Engineer: How does an antibody grip a surface where greasy side chains lie among charged ones, and each buried charge needs a partner to replace its water? Our target is a toxin, or possibly one domain of it.

Target: MKVHPSALKHGVSQEDAAQAADWPQWIEPLDDEDDWPHRQLRLGFDTNARLLETVVLVFESGAELVIHAMPARKQFWELLP

Starting antibody Fv: VH: QVQLQESGPGLVKPSETLSLTCTVSGFSVLRYNGHWVRQAPGKGLEWLGVIDTFEFPYYNTPFTSRLTISVDTSKNQFSLKLSSVTAADTAVYYCAREDVFTLGHWGQGTLVTVSS VL: EIVLTQSPDFQSVTPKEKVTITCRASQSVEDYLHWYQQKPDQSPKLLIKHASTLQSGIPSRFSGSGSGTDFTLTINSLEAEDAATYYCQQWVSGLWTFGQGTKLEIK

This is the structural model for those sequences.
Amino acid sequence: MKVHPSALKHGVSQEDAAQAADWPQWIEPLDDEDDWPHRQLRLGFDTNARLLETVVLVFESGAELVIHAMPARKQFWELLP
Amino acid sequence: QVQLQESGPGLVKPSETLSLTCTVSGFSVLRYNGHWVRQAPGKGLEWLGVIDTFEFPYYNTPFTSRLTISVDTSKNQFSLKLSSVTAADTAVYYCAREDVFTLGHWGQGTLVTVSS
Amino acid sequence: EIVLTQSPDFQSVTPKEKVTITCRASQSVEDYLHWYQQKPDQSPKLLIKHASTLQSGIPSRFSGSGSGTDFTLTINSLEAEDAATYYCQQWVSGLWTFGQGTKLEIK
């Protein structure tokens, strides 16, 4: 999982952002137009089992890029299965 | 249909706070980052800042001490406050929706004049 | 901070001619460079995203190229309605910046 430098602004390391985004517990498409790339909100655990919110770009090729990562807010824990 | 509309006072006195609201429809502020961009008369576009879907604001460096961007998710709105304004803050203010590294949808803009 | 410098600042152009506008970034922005058109008294409009991808609804006479630090917007057969100011924009490093603008006027 590639991680864009802008994803590191919230104190989440590149390793933790990539881990959470690669193994999501929840994926929600953000309301996108038909154009590529598409954004997804992902909830997944970092290397210390903390729940993270990430935003991942999915390109038409299938490539993925994390552009945001932060500790998940409690209101989003309700989205976990 | 995606729409954004700026609202607020068109005239602000120097040293006071400029306050604008962007009301959106056709999308949720929970799912798209919201931006503020301004343009002084006859000048280029100047990015002010953004509020992300985590409700975290990011500001352009010159504005970090004066600018507050916030979101009201219950009203589907995001807002700008710029304190201690001067004549240099006279501009058209736009709100815009972020569409994957771009600003694909813009409000019509609102002129704010800073004058005594 | 990444600075975007456009050339030229102003150009007087003739309809049906090819027009080229450049944008140079102070650091690599990869292909995360976008172009906007702003007609007088209107909001900016996205033309080209990711250096070369034409936004839906934009005429095919517009094209973009480049990567890294050097980017070009081309109008292959200029029309009168293309008289506007053009801006490049980037977001690499999390700060959004615009070029200073290139104004095109019809002769």

Analyst: Every structure and change in binding here is a computed prediction, not a measurement. Numbering runs sequentially along each chain. The starting design has no reliable pose on the target, so its contacts are unknown.

Engineer: The first mutant takes VH arginine 31 to aspartate in CDR-H1 and VL lysine 49 to glutamate in the framework. Does binding get worse or better?

Analyst: Worse, most likely, by the prediction. Both swaps turn a positive charge negative, but the mutant also lacks a dependable pose, so no contact explains the loss.

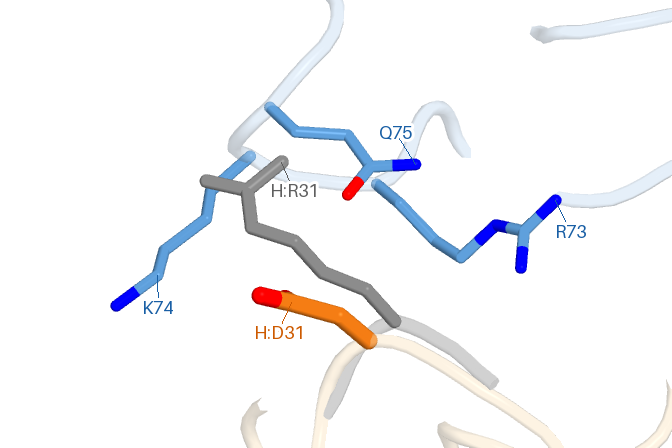
VH arginine 31 to aspartate is overlaid near target Arg73, Lys74 and Gln75, with the old side chain gray, the new one orange and the target's residues blue. The close-ups each come from a single predicted structure, whose polar contacts are dashed; only those that persist from model to model count as bonds in the text.

Engineer: What does taking VH phenylalanine 56 to threonine in CDR-H2, with VH phenylalanine 101 to tyrosine in CDR-H3, do to the strength of the complex?

Analyst: It is predicted to weaken it. Both positions become more polar, but the pose stays uncertain and neither swap can be blamed alone.

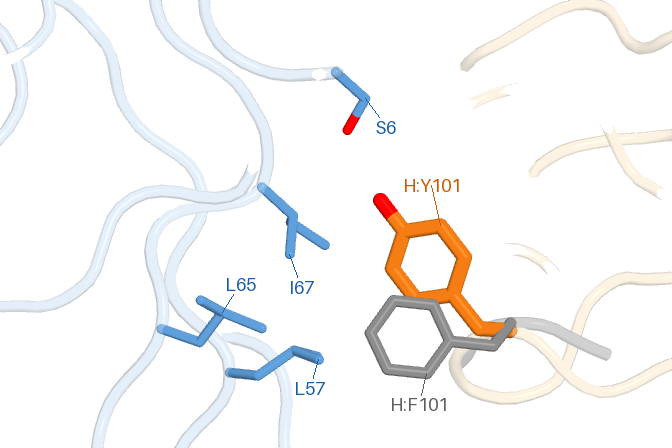
VH phenylalanine 101 to tyrosine is shown with target Ser6, Leu57, Leu65 and Ile67.

Engineer: Could VH arginine 31 to glycine, with VH threonine 53 to glutamate in CDR-H2, give a tighter hold?

Analyst: No, the modelled hold stays similar. Both new residues graze target Arg39, and VH Glu53 also brushes target Val55, perhaps too lightly to matter.

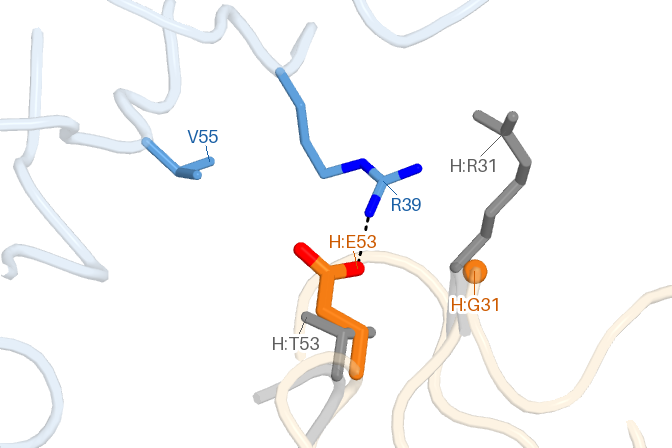
VH arginine 31 to glycine and threonine 53 to glutamate are overlaid beside target Arg39 and Val55.

Engineer: Should a mutant with VH asparagine 33 to glutamine in CDR-H1 and VH aspartate 52 to lysine in CDR-H2 bind worse than the start?

Analyst: Yes, it is expected to bind worse. One swap lengthens an amide and the other reverses a charge, but without a trustworthy pose the cause remains open.

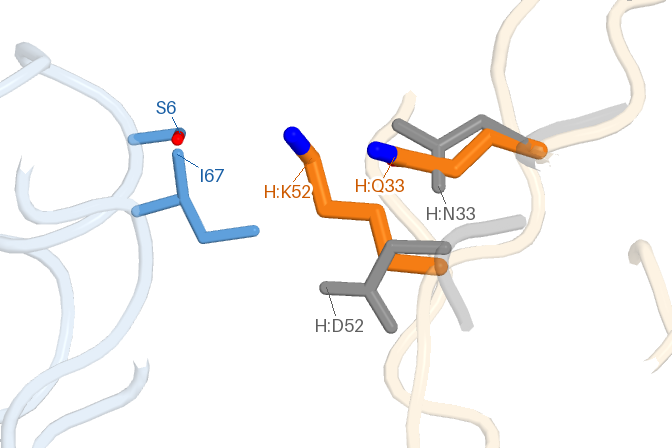
VH asparagine 33 to glutamine and aspartate 52 to lysine are overlaid near target Ser6 and Ile67.

Engineer: Is binding worse or better with just VH tyrosine 32 to lysine, in CDR-H1?

Analyst: Most likely neither, as computed. Trading the ring for a flexible, positive side chain leaves the pose unresolved.

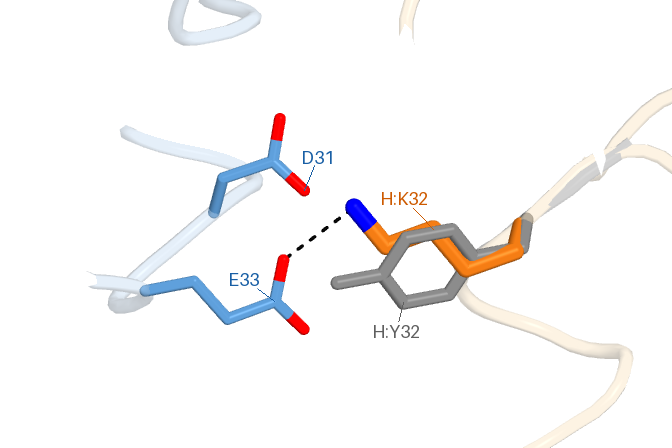
VH tyrosine 32 to lysine is overlaid near target Asp31 and Glu33.

Engineer: What does VH phenylalanine 56 to tyrosine do to the strength of the complex?

Analyst: Nothing notable in the prediction. The new ring rests against target His10, so a visible contact need not mean an advantage.

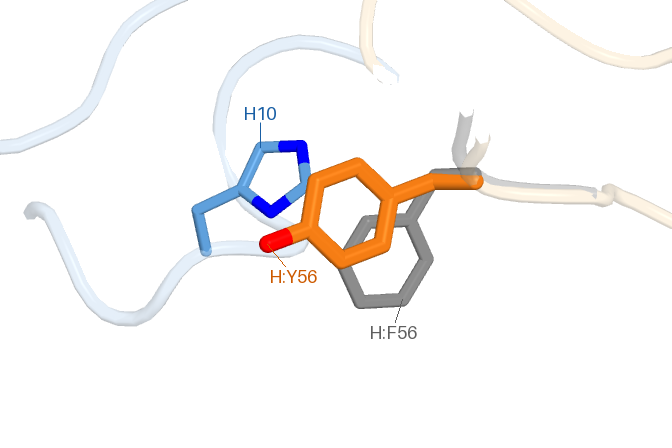
VH phenylalanine 56 to tyrosine is overlaid beside target His10.

Engineer: Could VH glutamate 55 to glycine in CDR-H2, with VL tryptophan 91 to glycine in CDR-L3, tighten the hold?

Analyst: No, the predicted hold stays similar, and the start remains the best design so far. Neither design settles into a clear pose, so this says little about those side chains in a formed interface.

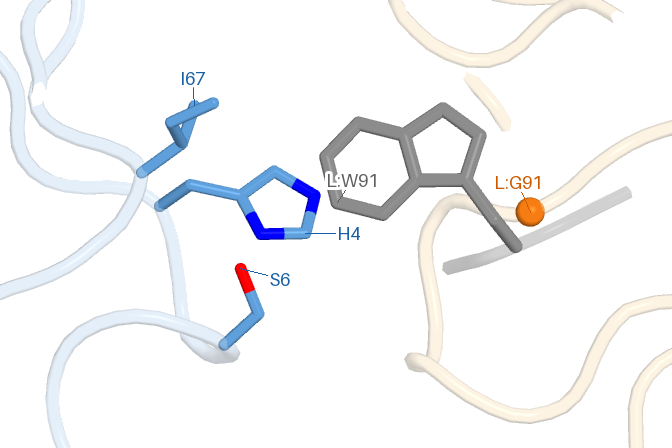
VL tryptophan 91 to glycine is shown with target His4, Ser6 and Ile67.

Engineer: Should VH leucine 30 to serine in CDR-H1, with VL glycine 94 to leucine in CDR-L3, make binding worse?

Analyst: No, it is predicted to bind better, and both swaps carry forward. VL Leu94 lies against Pro5 and Ser6 in a target helix, while VH Ser30 makes no lasting contact. Leucine plausibly supplies nonpolar surface that glycine lacks, though the two swaps' effects are not separated.

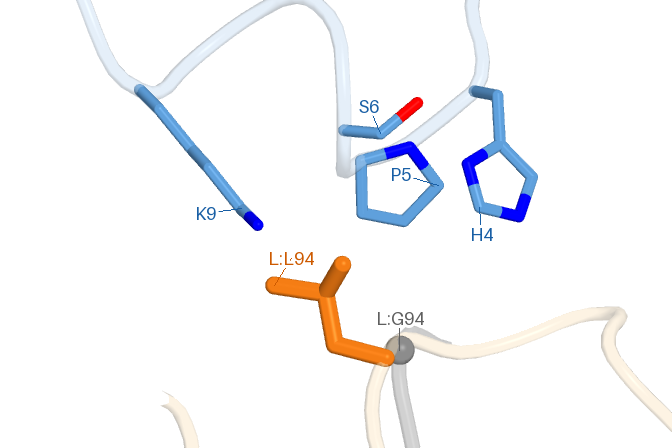
VL glycine 94 to leucine is overlaid beside target His4, Pro5, Ser6 and Lys9.

Engineer: In that design, VL Val92 in CDR-L3 makes a backbone hydrogen bond to target His4. Does binding get worse or better with VL valine 92 to tyrosine?

Analyst: Most likely neither, in the model, so the swap is set aside. Tyrosine keeps the same bond, presumably because a backbone interaction depends little on the side chain.

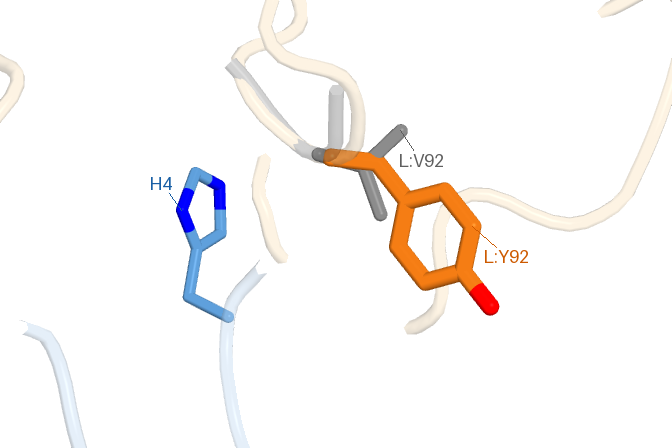
VL valine 92 to tyrosine is shown with target His4.

Engineer: VH Asp52 forms a salt bridge with target Lys9, and VL Leu94 covers target Pro5 and Ser6. What do VH aspartate 52 to tyrosine and VL leucine 94 to arginine do to the complex?

Analyst: They weaken it greatly in the prediction, and no reliable pose remains. Removing the lysine's acidic partner could hurt, as could putting a positive charge on a packing surface nearby. Either or both may be responsible.

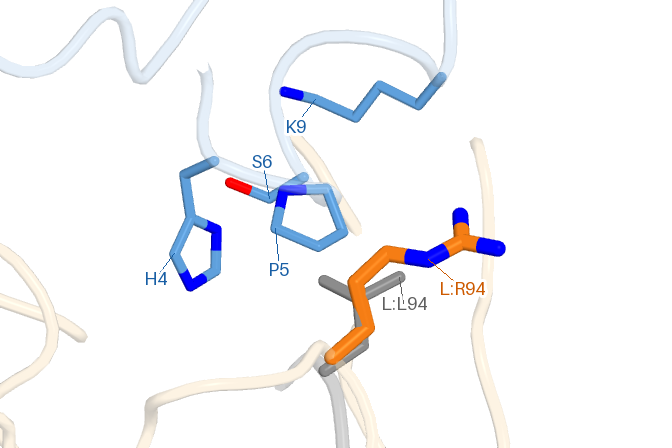
VL leucine 94 to arginine is shown with target His4, Pro5, Ser6 and Lys9.

Engineer: VH Phe101 nestles against target His4, Ser6, Leu57 and Ile67, while VL Ser93 in CDR-L3 only skims that histidine. Could VH phenylalanine 101 to valine with VL serine 93 to phenylalanine give a tighter hold?

Analyst: No, the modelled hold is far looser, and the pose becomes uncertain. Valine may be too short to fill the ring's place, or the added VL ring may crowd the interface.

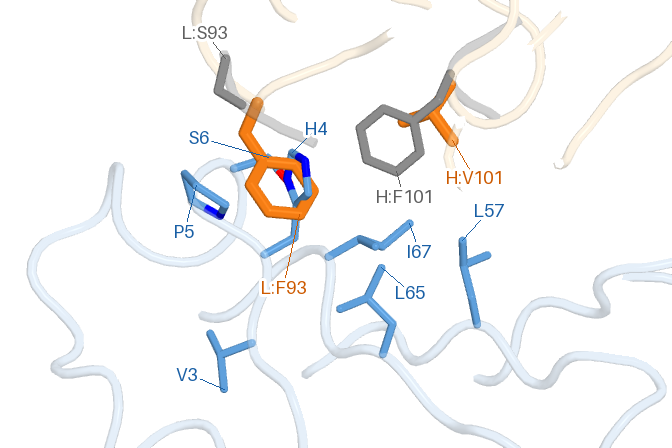
VH phenylalanine 101 to valine and VL serine 93 to phenylalanine are laid onto the earlier pose, near target His4, Ser6, Leu57 and Ile67.

Engineer: VH Tyr58 in CDR-H2 has no stable contact, and VL Val92 has its backbone bond to target His4. Should VH tyrosine 58 to aspartate with VL valine 92 to tyrosine bind worse than the best design so far?

Analyst: No, it is expected to bind better, and both swaps stay. VH Asp58 gains a salt bridge with target Lys9, while VL Tyr92 retains the backbone bond. Since the VL swap alone makes little difference, the aspartate probably drives the gain by pairing with that positive charge.

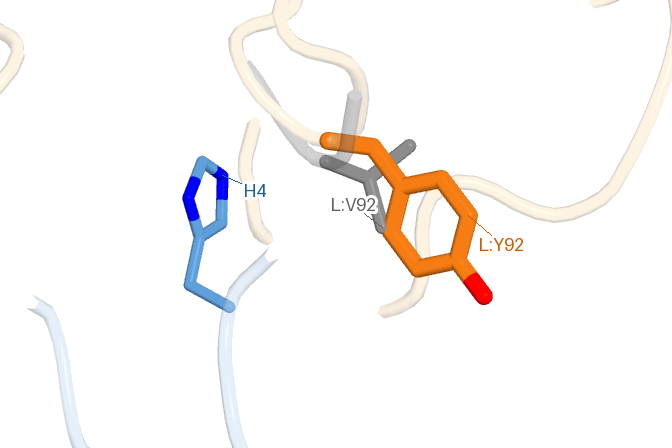
VL valine 92 to tyrosine is shown beside target His4 in this mutant.

Engineer: VH Phe56 now just brushes target Lys9. Is binding worse or better with VH phenylalanine 56 to isoleucine?

Analyst: Better, most likely, as computed, and the swap is kept. Isoleucine sits against that lysine, and its branched hydrocarbon may fit the lysine's carbon stem better than a flat ring does. That agrees with tyrosine bringing no gain and polar threonine appearing in a poorer mutant, although both come from the starting design and threonine has a companion swap.

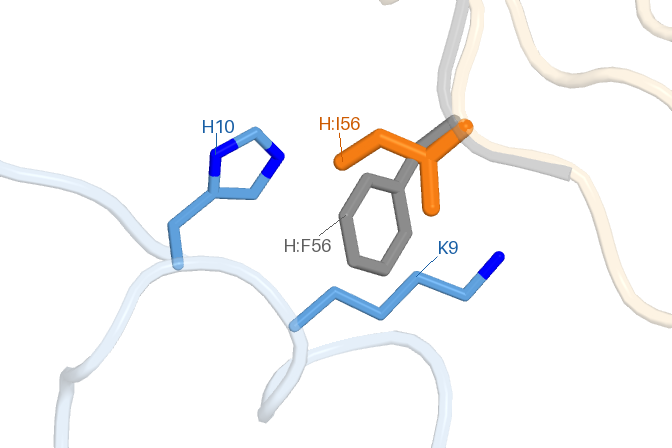
VH phenylalanine 56 to isoleucine is shown with target Lys9 and His10.

Engineer: VL Trp91 presses against target His4 and Leu65 and makes a backbone hydrogen bond to the histidine. What does VL tryptophan 91 to serine do to the strength of the complex?

Analyst: It is predicted to weaken it. Serine keeps the bond but loses the packing, and the pose shifts. VH Phe54 leaves target His10 and Met70 for Val55, VH Val100 trades target Arg39 for Phe59, and VL Tyr32 picks up target His4. The large ring probably helps seat the antibody. Its earlier removal may cost nothing because the start has no settled pose to lose.

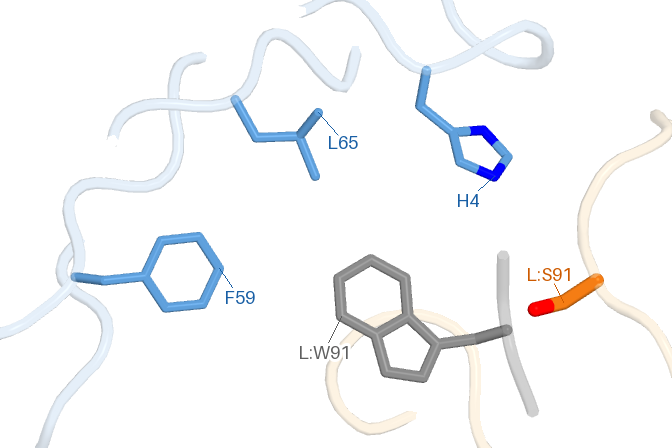
VL tryptophan 91 to serine is shown with target His4, Phe59 and Leu65.

Engineer: VL Lys49 forms a salt bridge with target Asp35 and a hydrogen bond to the backbone of target Trp36. VL His50, in CDR-L2, leans on target Phe59. Could VL lysine 49 to methionine with VL histidine 50 to tryptophan tighten the hold?

Analyst: No, the computed hold is looser. VL Trp50 reaches target Pro37 as well as Phe59, but VL Met49 has no persistent contact. The extra packing may not repay the lost polar bonds. The earlier mutant with glutamate there also fares worse, though neither isolates the lysine.

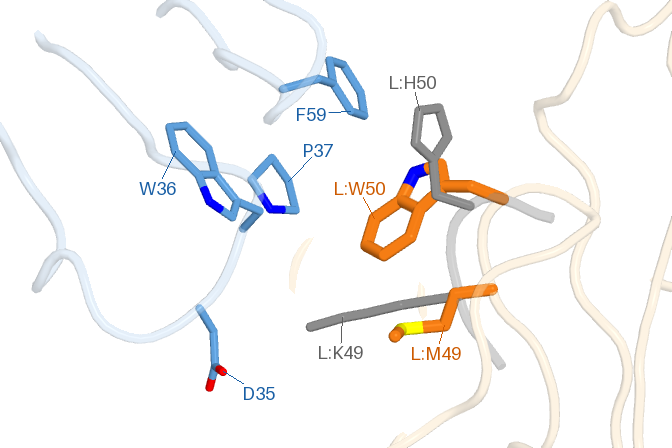
VL lysine 49 to methionine and histidine 50 to tryptophan are shown with target Asp35, Trp36, Pro37 and Phe59.

Engineer: VH Gly34 in CDR-H1 makes no consistent contact, and VH Val100 in CDR-H3 rests on target Arg39 and Leu57. Should VH glycine 34 to leucine with VH valine 100 to arginine bind worse than the best design so far?

Analyst: No, it is predicted to bind better, so both are kept. VH Arg100 preserves valine's packing and extends it to target Pro37. It also forms a salt bridge with target Asp31 and hydrogen bonds to the backbone of target Asp35 and Pro37. Its long stem and positive tip seem suited to this acidic loop. VH Leu34 has no steady hold on the target, but an indirect contribution cannot be excluded.

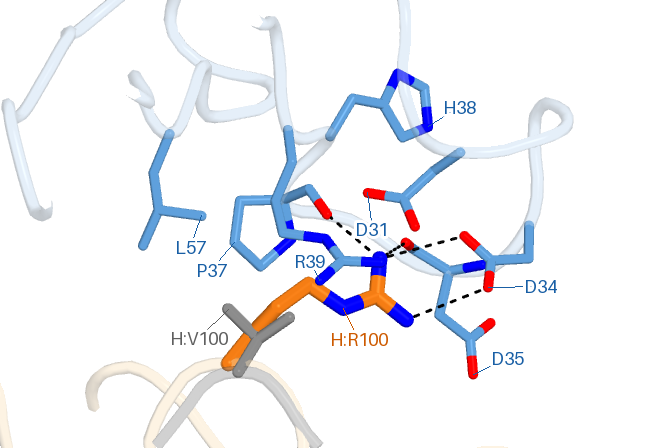
VH valine 100 to arginine is shown with target Asp31, Asp35, Pro37, Arg39 and Leu57.

Engineer: Which design is best overall?

Analyst: That last mutant, which has a confidently modelled interface and is predicted to bind far better than the start. It carries VH Ser30, Leu34, Ile56, Asp58 and Arg100, with VL Tyr92 and Leu94.

Its sequence: VH: QVQLQESGPGLVKPSETLSLTCTVSGFSVSRYNLHWVRQAPGKGLEWLGVIDTFEIPDYNTPFTSRLTISVDTSKNQFSLKLSSVTAADTAVYYCAREDRFTLGHWGQGTLVTVSS VL: EIVLTQSPDFQSVTPKEKVTITCRASQSVEDYLHWYQQKPDQSPKLLIKHASTLQSGIPSRFSGSGSGTDFTLTINSLEAEDAATYYCQQWYSLLWTFGQGTKLEIK

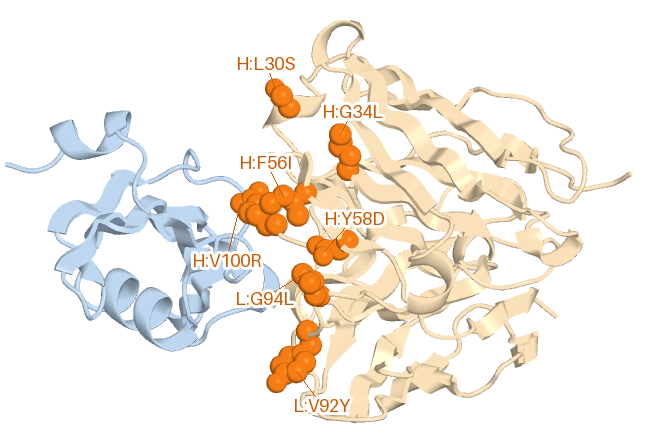
The whole final complex has the target in pale blue and the binder in pale orange, with side chains that differ from the start as orange spheres.

Engineer: What does this target want from a binder?

Analyst: The predictions favor matched charges around a well-packed nonpolar patch. Target Lys9 takes acids at VH 52 and 58, with a branched hydrocarbon at VH 56. The target loop bearing Asp31 and Asp35 takes long, positive side chains at VH 100 and VL 49.

For packing, they favor large aromatics at VH 101 and VL 91, against target His4 and the strand residues Leu57, Leu65 and Ile67, and leucine at VL 94 against the helix. VH Phe54 packing around target His10 and Met70 and VL Glu30 pairing with target Lys2 also belong to the modelled interface, though no swap tests them.

They argue against removing or reversing the paired charges, shrinking those aromatics, or putting a positive charge at VL 94. Much of that comes from paired swaps, so the overall pattern is firmer than any one residue's share.